# Gripping a Greasy Groove Between Charges on an Ester Cyclase

Some protein surfaces ask a binder to do two unlike jobs at once. The target here, an ester cyclase from Nitrososphaera (the sequence may be one domain of it), offers a groove lined with phenylalanine and aliphatic side chains, ringed by arginine, lysine and glutamate. A binder must bury oil in the middle and place the right charges around it. Every structure below is a model, and whether each substitution helped or hurt binding was judged by computation, not at the bench.

Target sequence: MSEATAHDNQPSNLEKNKQLVRNFIEDTLNRHDVATADKYLGQIPIRNNNQQAMGTEGFKEHRKRFFQEFPDSHTTIDHIVAEDDRVLVMLTTTATNKQTGKRVTIKSADLYRIENGKIAEHWDVVDRSGMA

The binder is a 77-residue minibinder.

Starting sequence: MKVRAFINGKFVDYDLEEGKFYDEDGNYTEATEEEQEEYLELYEEAKREIEEEGIDKDAYNLYAYMTGDYPYPILVN

Predicted structure:
Amino acid sequence: MSEATAHDNQPSNLEKNKQLVRNFIEDTLNRHDVATADKYLGQIPIRNNNQQAMGTEGFKEHRKRFFQEFPDSHTTIDHIVAEDDRVLVMLTTTATNKQTGKRVTIKSADLYRIENGKIAEHWDVVDRSGMA
Amino acid sequence: MKVRAFINGKFVDYDLEEGKFYDEDGNYTEATEEEQEEYLELYEEAKREIEEEGIDKDAYNLYAYMTGDYPYPILVN
């Protein structure tokens, strides 16, 4: 109770944060509708894993090219948990390279920080073990 | 031989032979000697992973798009 207000830790708030992330993944990543990113991403730049911290427009530009190369990419939520203002997802992404027809699968984990009803920060770890 | 990188919110294609970064509109900038050396090393490491470790090129490119982690350039040609 003392570390977060009772309101912040109530099941409805945690479920709301999880649902925001589910909607982002479905609308933006799975329907390939990059414009919907404006509904989910905050004004604070989404943190990239390198020095390429990009705002929402950078994210849209990146995903446009990604969807051109992998037009059937689909991200499945394997596990989702929330605590305080964080949502962690374990993901499986499948896609077919448009040029080669080859189907590939990669697993990852994404951590989102939620602020004012939007995703304000993002970190990820991508599993290389299935690439061989 | 080209590699693709995401720099300052935009994709650029780096031509290893010319030493130039091309944007989507065909405009270019010249790479510095340090950048030329860096991108050659990135390309060679990617090739080594595919050719020597048996990493599938399509899986490699999916990984490179998803992570953006240096040193994983996207392989174009």

In the starting model, the binder's second helix (D58 to T67) lay across the target's groove. The loop before it, one position on the first helix and the N-terminal strands made contacts around the edge. Each mutant below is compared with the working design, the best found up to that point.

## The groove and its rim

The first mutant carried L62->K. L62, on the binder's second helix, sat in the oily center of the site, touching the target's F66, F70, A95, V104 and I106. The substitution was predicted to diminish binding severely, and the model no longer placed the binder with confidence. A likely reason is that lysine's charge is costly to bury among such nonpolar neighbors. The working design kept L62.

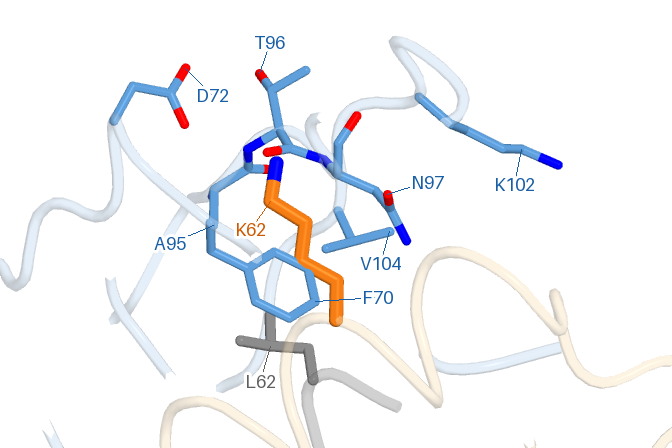
L62->K, with the new side chain laid onto the earlier pose near the target's F70, A95 and V104. Dashes in these pictures mark polar contacts in a single prediction; some don't hold up in repeat predictions, and the text doesn't count them.

I55->L came next, in the loop before the second helix, where I55 rested against the target's M131. Predicted binding was essentially unchanged, so I55 stayed. L55 met the same methionine, as expected when one aliphatic side chain replaces another of equal size. A backbone hydrogen bond from the binder's N8 to the target's Q52 disappeared from the model, with no visible cost.

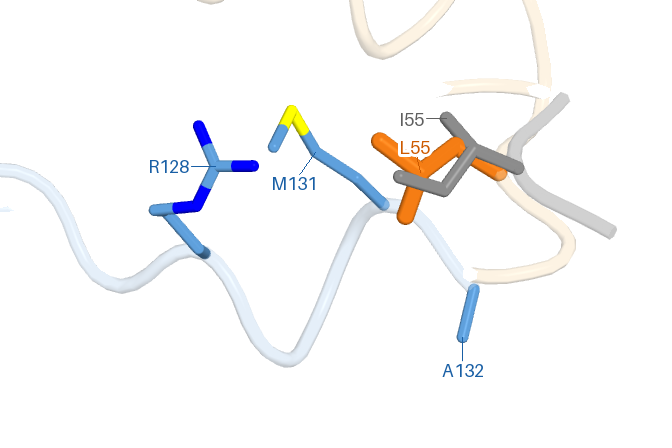
I55->L beside the target's R128, M131 and A132.

E24->Q was made in a binder loop facing two opposite charges: E24 formed a salt bridge with the target's R65 but also sat near its E61. The computed effect was neutral, and E24 was retained. Q24 hydrogen-bonded to E61 instead. Perhaps losing the attraction to R65 was offset by losing the repulsion from E61.

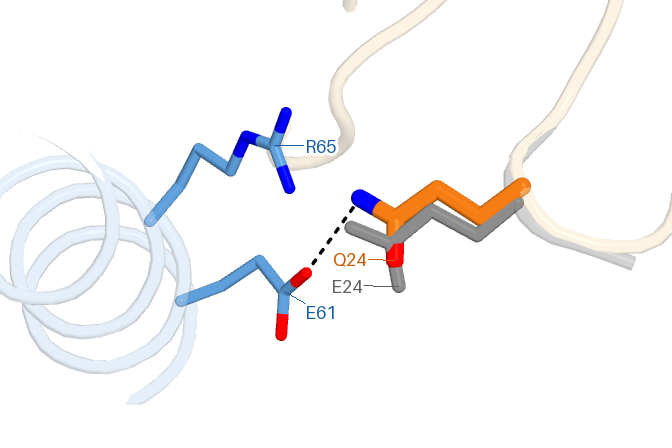
E24->Q between the target's E61 and R65.

The following mutant combined E24->Q with Y60->R. Y60, on the second helix, lay against the target's M131. Together the two were predicted to boost binding, and both were carried forward. R60 still touched M131, while Q24 only grazed E61 and R65. Elsewhere, the binder's N61 and Y65 each gained a hydrogen bond to the target's E69. Since E24->Q alone had been neutral, the arginine is the likelier contributor, though its own contacts do not show why.

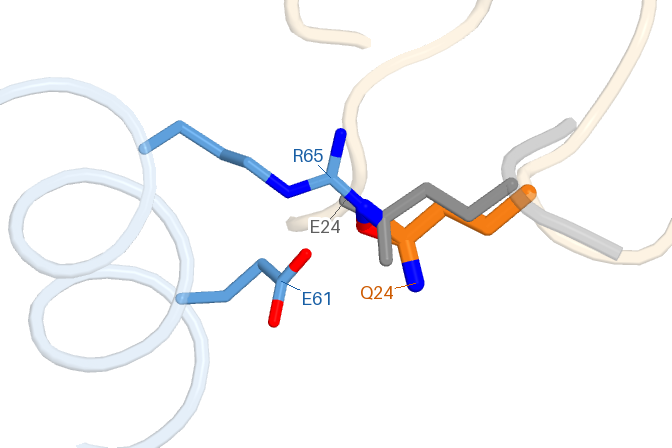
E24->Q, from the mutant that also carried Y60->R, near the target's E61 and R65.

D58->E tested the start of the second helix, where D58 hydrogen-bonded to the target's N97 and T100 and also touched K102. The longer acid was computed to be unfavorable, and D58 stayed. E58 still reached N97 and K102, but both hydrogen bonds and the contact with T100 were gone. The negative charge was the same, so the extra length probably spoiled the fit.

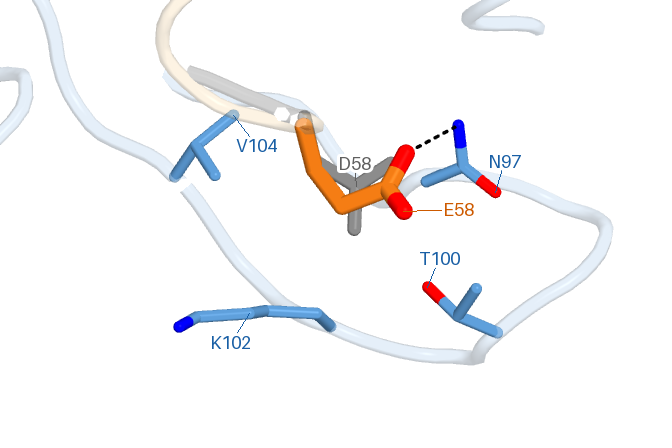
D58->E beside the target's N97, T100 and K102.

## Two tyrosines and a loop aspartate

Y63->M and Y65->V were then introduced together on the second helix. Y63 touched the target's V126, D127, R128 and M131. Y65 touched H62, R65, F66, E69 and F70, with a hydrogen bond to E69 and another from its backbone to H62. The pair brought a large predicted loss, with no reliable placement of the binder, and both tyrosines were kept. Losing two aromatic, hydrogen-bonding side chains is a plausible cause, but this mutant cannot divide the blame.

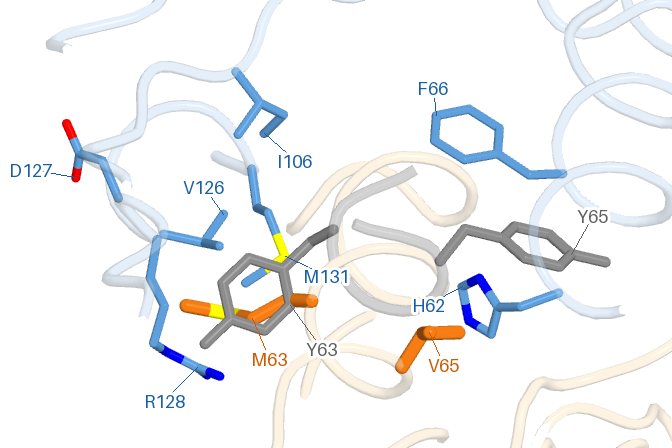
Y63->M and Y65->V laid onto the earlier pose, near the target's H62, F66, V126 and R128.

D56->Q altered the loop before the second helix, where D56 formed a salt bridge with the target's K102 and a backbone-to-backbone hydrogen bond with M131. It was predicted to diminish binding greatly, and the modelled complex lost its confident arrangement. D56 remained. Glutamine has no charge with which to answer K102, which may be the root of the problem.

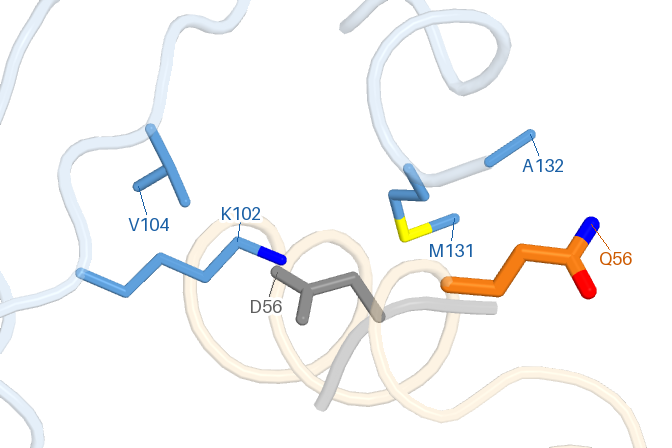
D56->Q laid onto the earlier pose, near the target's K102 and M131.

Y63->W returned to the tyrosine that touched V126, D127, R128 and M131 on the target, this time keeping an aromatic ring. The result was a predicted loss, smaller than that of the double tyrosine mutant, and Y63 stayed. W63 gained a hydrogen bond to the backbone of V126 and kept every neighbor except D127. The contacts do not clearly explain the loss; tryptophan's greater bulk may simply fit less well.

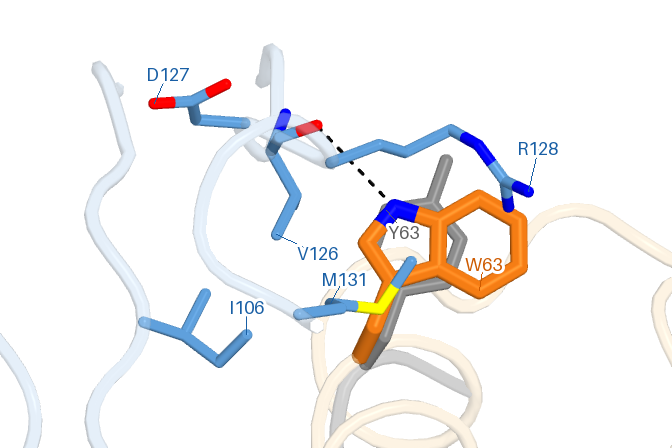
Y63->W beside the target's V126, D127, R128 and M131.

## The first helix and the target's R128

E49->I replaced the one residue of the first helix that gripped the target, through a salt bridge with R128. Modelled binding weakened, so E49 was retained. I49 made no lasting contact, and the binder's F6 lost its touch on the target's M54. An uncharged side chain cannot pair with R128, the simplest explanation.

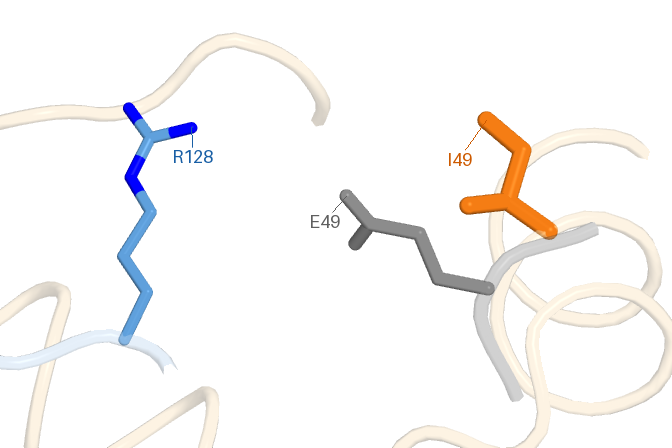
E49->I facing the target's R128.

E49->T put a small polar residue in the same place, again at the expense of the salt bridge with R128. This too was computed to be unfavorable, and the working design did not change. T49 found no stable partner on the target. The binder's R4 gained a salt bridge with the target's E69, but that did not make up the difference. Polarity without charge seems not to be enough here.

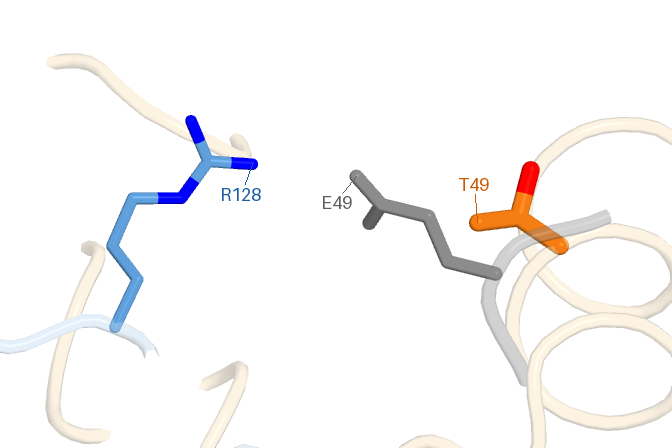
E49->T facing the target's R128.

## The N-terminal strands and the second helix

F11->W changed a residue on the binder's second strand, where F11 lay against the target's H62 and R65. It was a predicted gain, and W11 joined the working design. The tryptophan kept both neighbors and added a hydrogen bond from its side chain to the backbone of H62, which phenylalanine cannot make. That extra bond may account for the improvement. The binder's F6 also came into contact with E61.

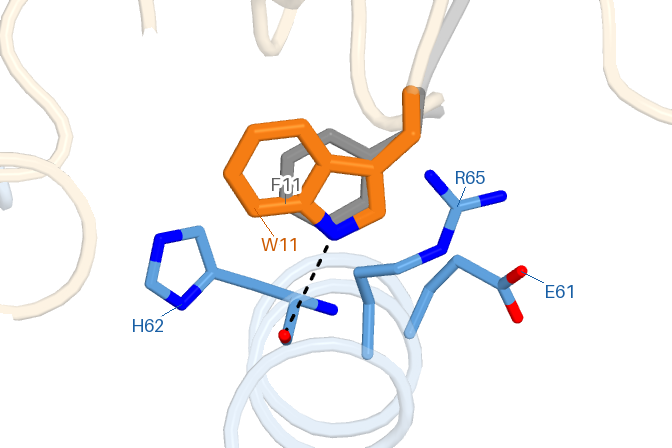
F11->W beside the target's E61, H62 and R65.

I7->S and Y63->L were tried together. I7, on the first strand, only brushed the target's Q52, whereas Y63 touched V126, D127, R128 and M131. The mutant was predicted to bind far less well, and neither substitution was kept. S7 had no steady contact, and L63 held V126 and M131 but lost D127 and R128. The loss of the tyrosine's ring and hydroxyl is a reasonable suspect, but the change at position 7 was never isolated.

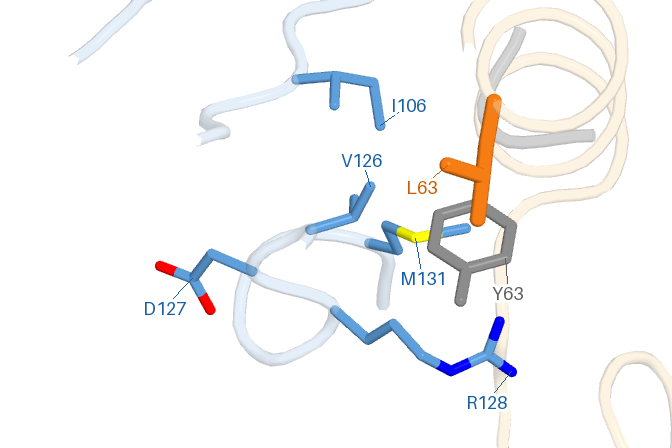
Y63->L, from the mutant that also carried I7->S, near the target's V126, D127, R128 and M131.

R60->Y restored the original tyrosine on the second helix, where R60 rested on the target's M131. The modelled effect was strongly unfavorable, so R60 stayed. Y60 touched M131 just as the arginine had, so the direct contact explains nothing. Farther off, the binder's F6 lost G58, E61 and H62 on the target and met Q52 instead. The arginine's charge may matter, but the model does not show how.

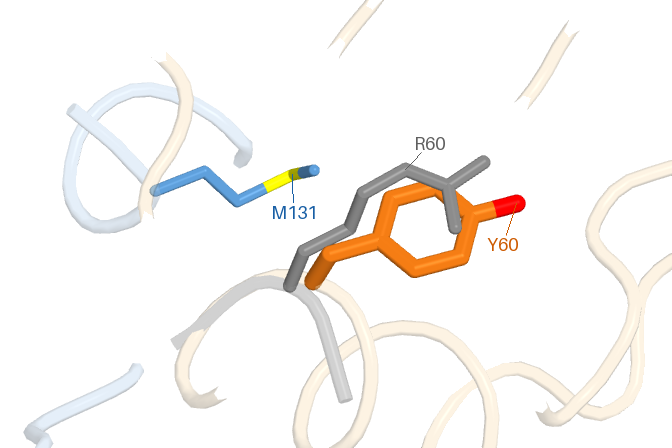
R60->Y beside the target's M131.

F6->V and I7->T both fell on the first strand. F6 touched the target's M54, G58, E61 and H62, while I7 barely met Q52. Computed binding dropped sharply, and F6 and I7 were retained. V6 reached only M54, T7 held nothing steadily, and the hydrogen bond from W11 to the backbone of H62 vanished. Valine is much smaller than phenylalanine, which would explain the lost contacts, though the pair was tested only as a pair.

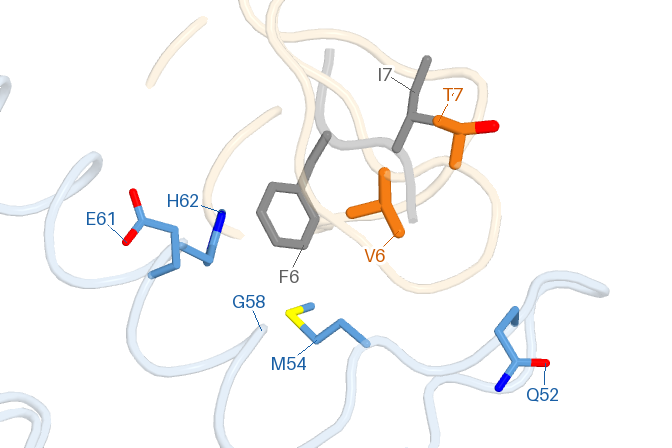
F6->V and I7->T near the target's Q52, M54, G58 and H62.

D58->G removed the side chain that hydrogen-bonded to the target's N97 and T100 and touched K102. A large predicted loss followed, with no trustworthy placement of the binder, and D58 was kept. Glycine can offer neither the charge nor the side-chain hydrogen bonds, a likely reason for the damage.

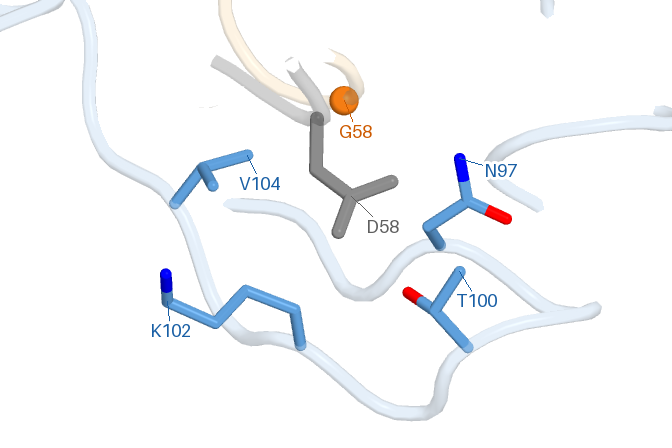
D58->G laid onto the earlier pose, near the target's N97, T100 and K102.

R4->F and D69->E were combined next. R4, on the first strand, lay along the target's R65 despite the like charge; D69, in the loop after the second helix, only skimmed N48, N49 and N50. The mutant was predicted to bind much more weakly, and its pose could not be modelled confidently. Both original residues stayed. The earlier contacts do not explain so large an effect, nor say which substitution caused it.

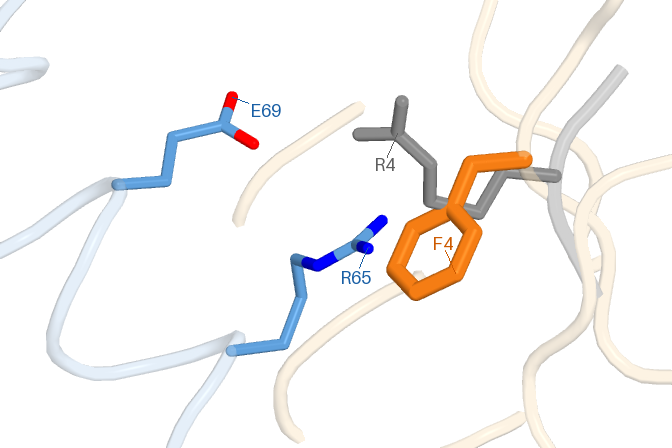
R4->F, from the mutant that also carried D69->E, laid onto the earlier pose near the target's R65 and E69.

## The loop after the second helix

G68->Y gave a side chain to a loop position where glycine had only lightly met the target's N48, N49 and H62. The substitution was predicted to boost binding, and Y68 was carried forward. It settled against the target's M54, so added nonpolar contact is a sensible explanation. The binder's Q24 lost its hydrogen bonds to E61 and R65, evidently a tolerable change in the model.

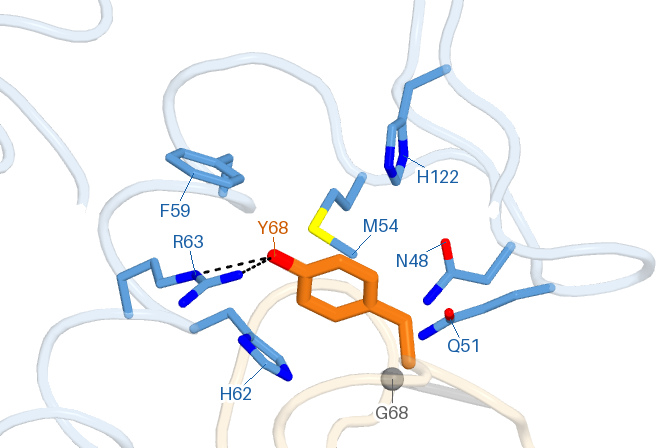
G68->Y near the target's N48, M54, H62 and H122.

## Back to the strand and the groove

R4->L and Y65->R were made together. R4 lay against the target's R65; Y65 touched R65, F66, E69 and F70, hydrogen-bonded to E69, and bonded through its backbone to H62. The pair was computed to be highly unfavorable, and neither was adopted. L4 scarcely met H62 and R65. The binder's new arginine kept the backbone bond, touched F66 and F70 and formed a salt bridge with E69, but sat near the target's own R65. Loss of the aromatic ring may outweigh that salt bridge, though R4->L may share the blame.

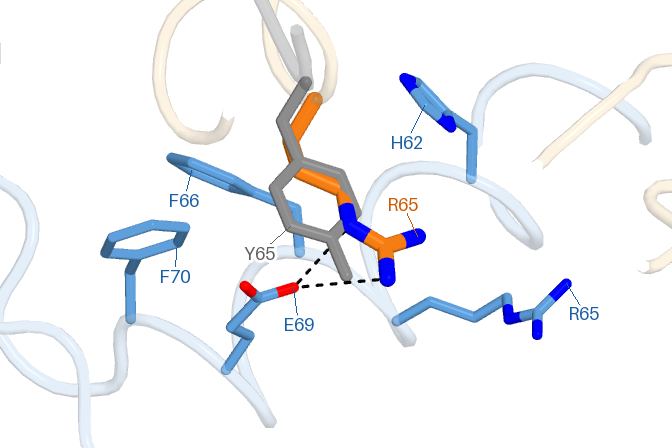
Y65->R, from the mutant that also carried R4->L, near the target's H62, R65, F66 and E69.

Q24->K and L62->V paired a loop change with one in the groove. Q24 grazed the target's E61 and R65; L62 filled the pocket formed by F66, F70, A95, V104 and I106. Predicted binding fell heavily, and the working design stood. K24 had no steady contact, while V62 kept all of its neighbors except A95. Valine's smaller side chain probably fills the pocket less completely, but the lysine's share is unknown.

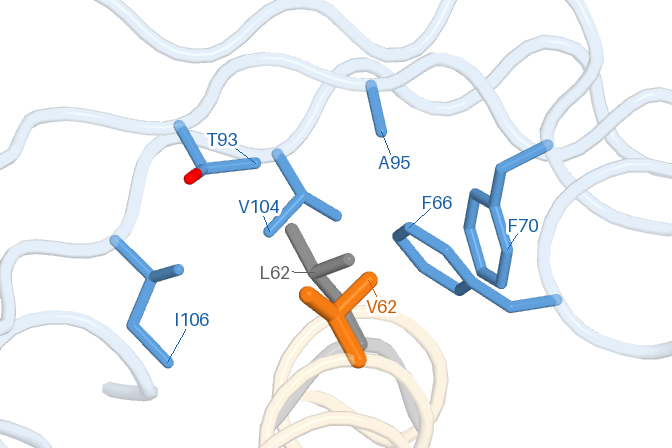
L62->V, from the mutant that also carried Q24->K, near the target's F66, F70, A95 and I106.

The best design overall was therefore the one carrying F11->W, E24->Q, Y60->R and G68->Y, predicted to bind far better than the starting design.

Final sequence: MKVRAFINGKWVDYDLEEGKFYDQDGNYTEATEEEQEEYLELYEEAKREIEEEGIDKDARNLYAYMTYDYPYPILVN

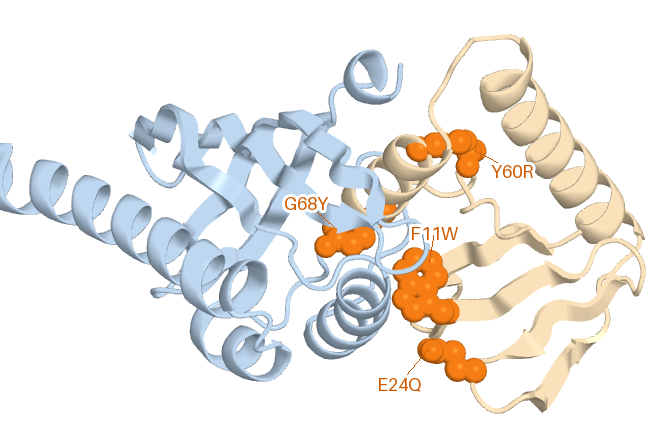
The whole final complex, with the target pale blue, the binder pale orange and the side chains that differ from the start shown as orange spheres.

## What this target wants from a binder

The predictions favor a second helix that buries leucine at position 62 in the pocket of F66, F70, A95, V104 and I106. Lysine there was strongly disfavored; valine looked poor too, though it was tested alongside another change. Tyrosine is favored at 63, where tryptophan alone was worse. It also looks best at 65, although both replacements there came with a second substitution.

Around the rim, charge and length both count. Aspartate is favored at 56, facing K102, and at 58, facing N97, T100 and K102; at 58 even glutamate was worse. Glutamate at 49 suits R128, and neither a greasy nor a neutral polar substitute replaced it. Arginine is preferred over tyrosine at 60, for reasons the contacts leave open.

At the edges, the predictions favor tryptophan at 11, near H62 and R65, and tyrosine at 68, against M54. Phenylalanine at 6 and arginine at 4 look worth keeping, but their replacements were tested only in pairs. Position 55 accepted either isoleucine or leucine, and position 24 tolerated glutamine in place of glutamate.

What to avoid, on this evidence, is charge in the greasy pocket, shrinking the side chains that fill it, and neutralizing the acids that face K102 and R128.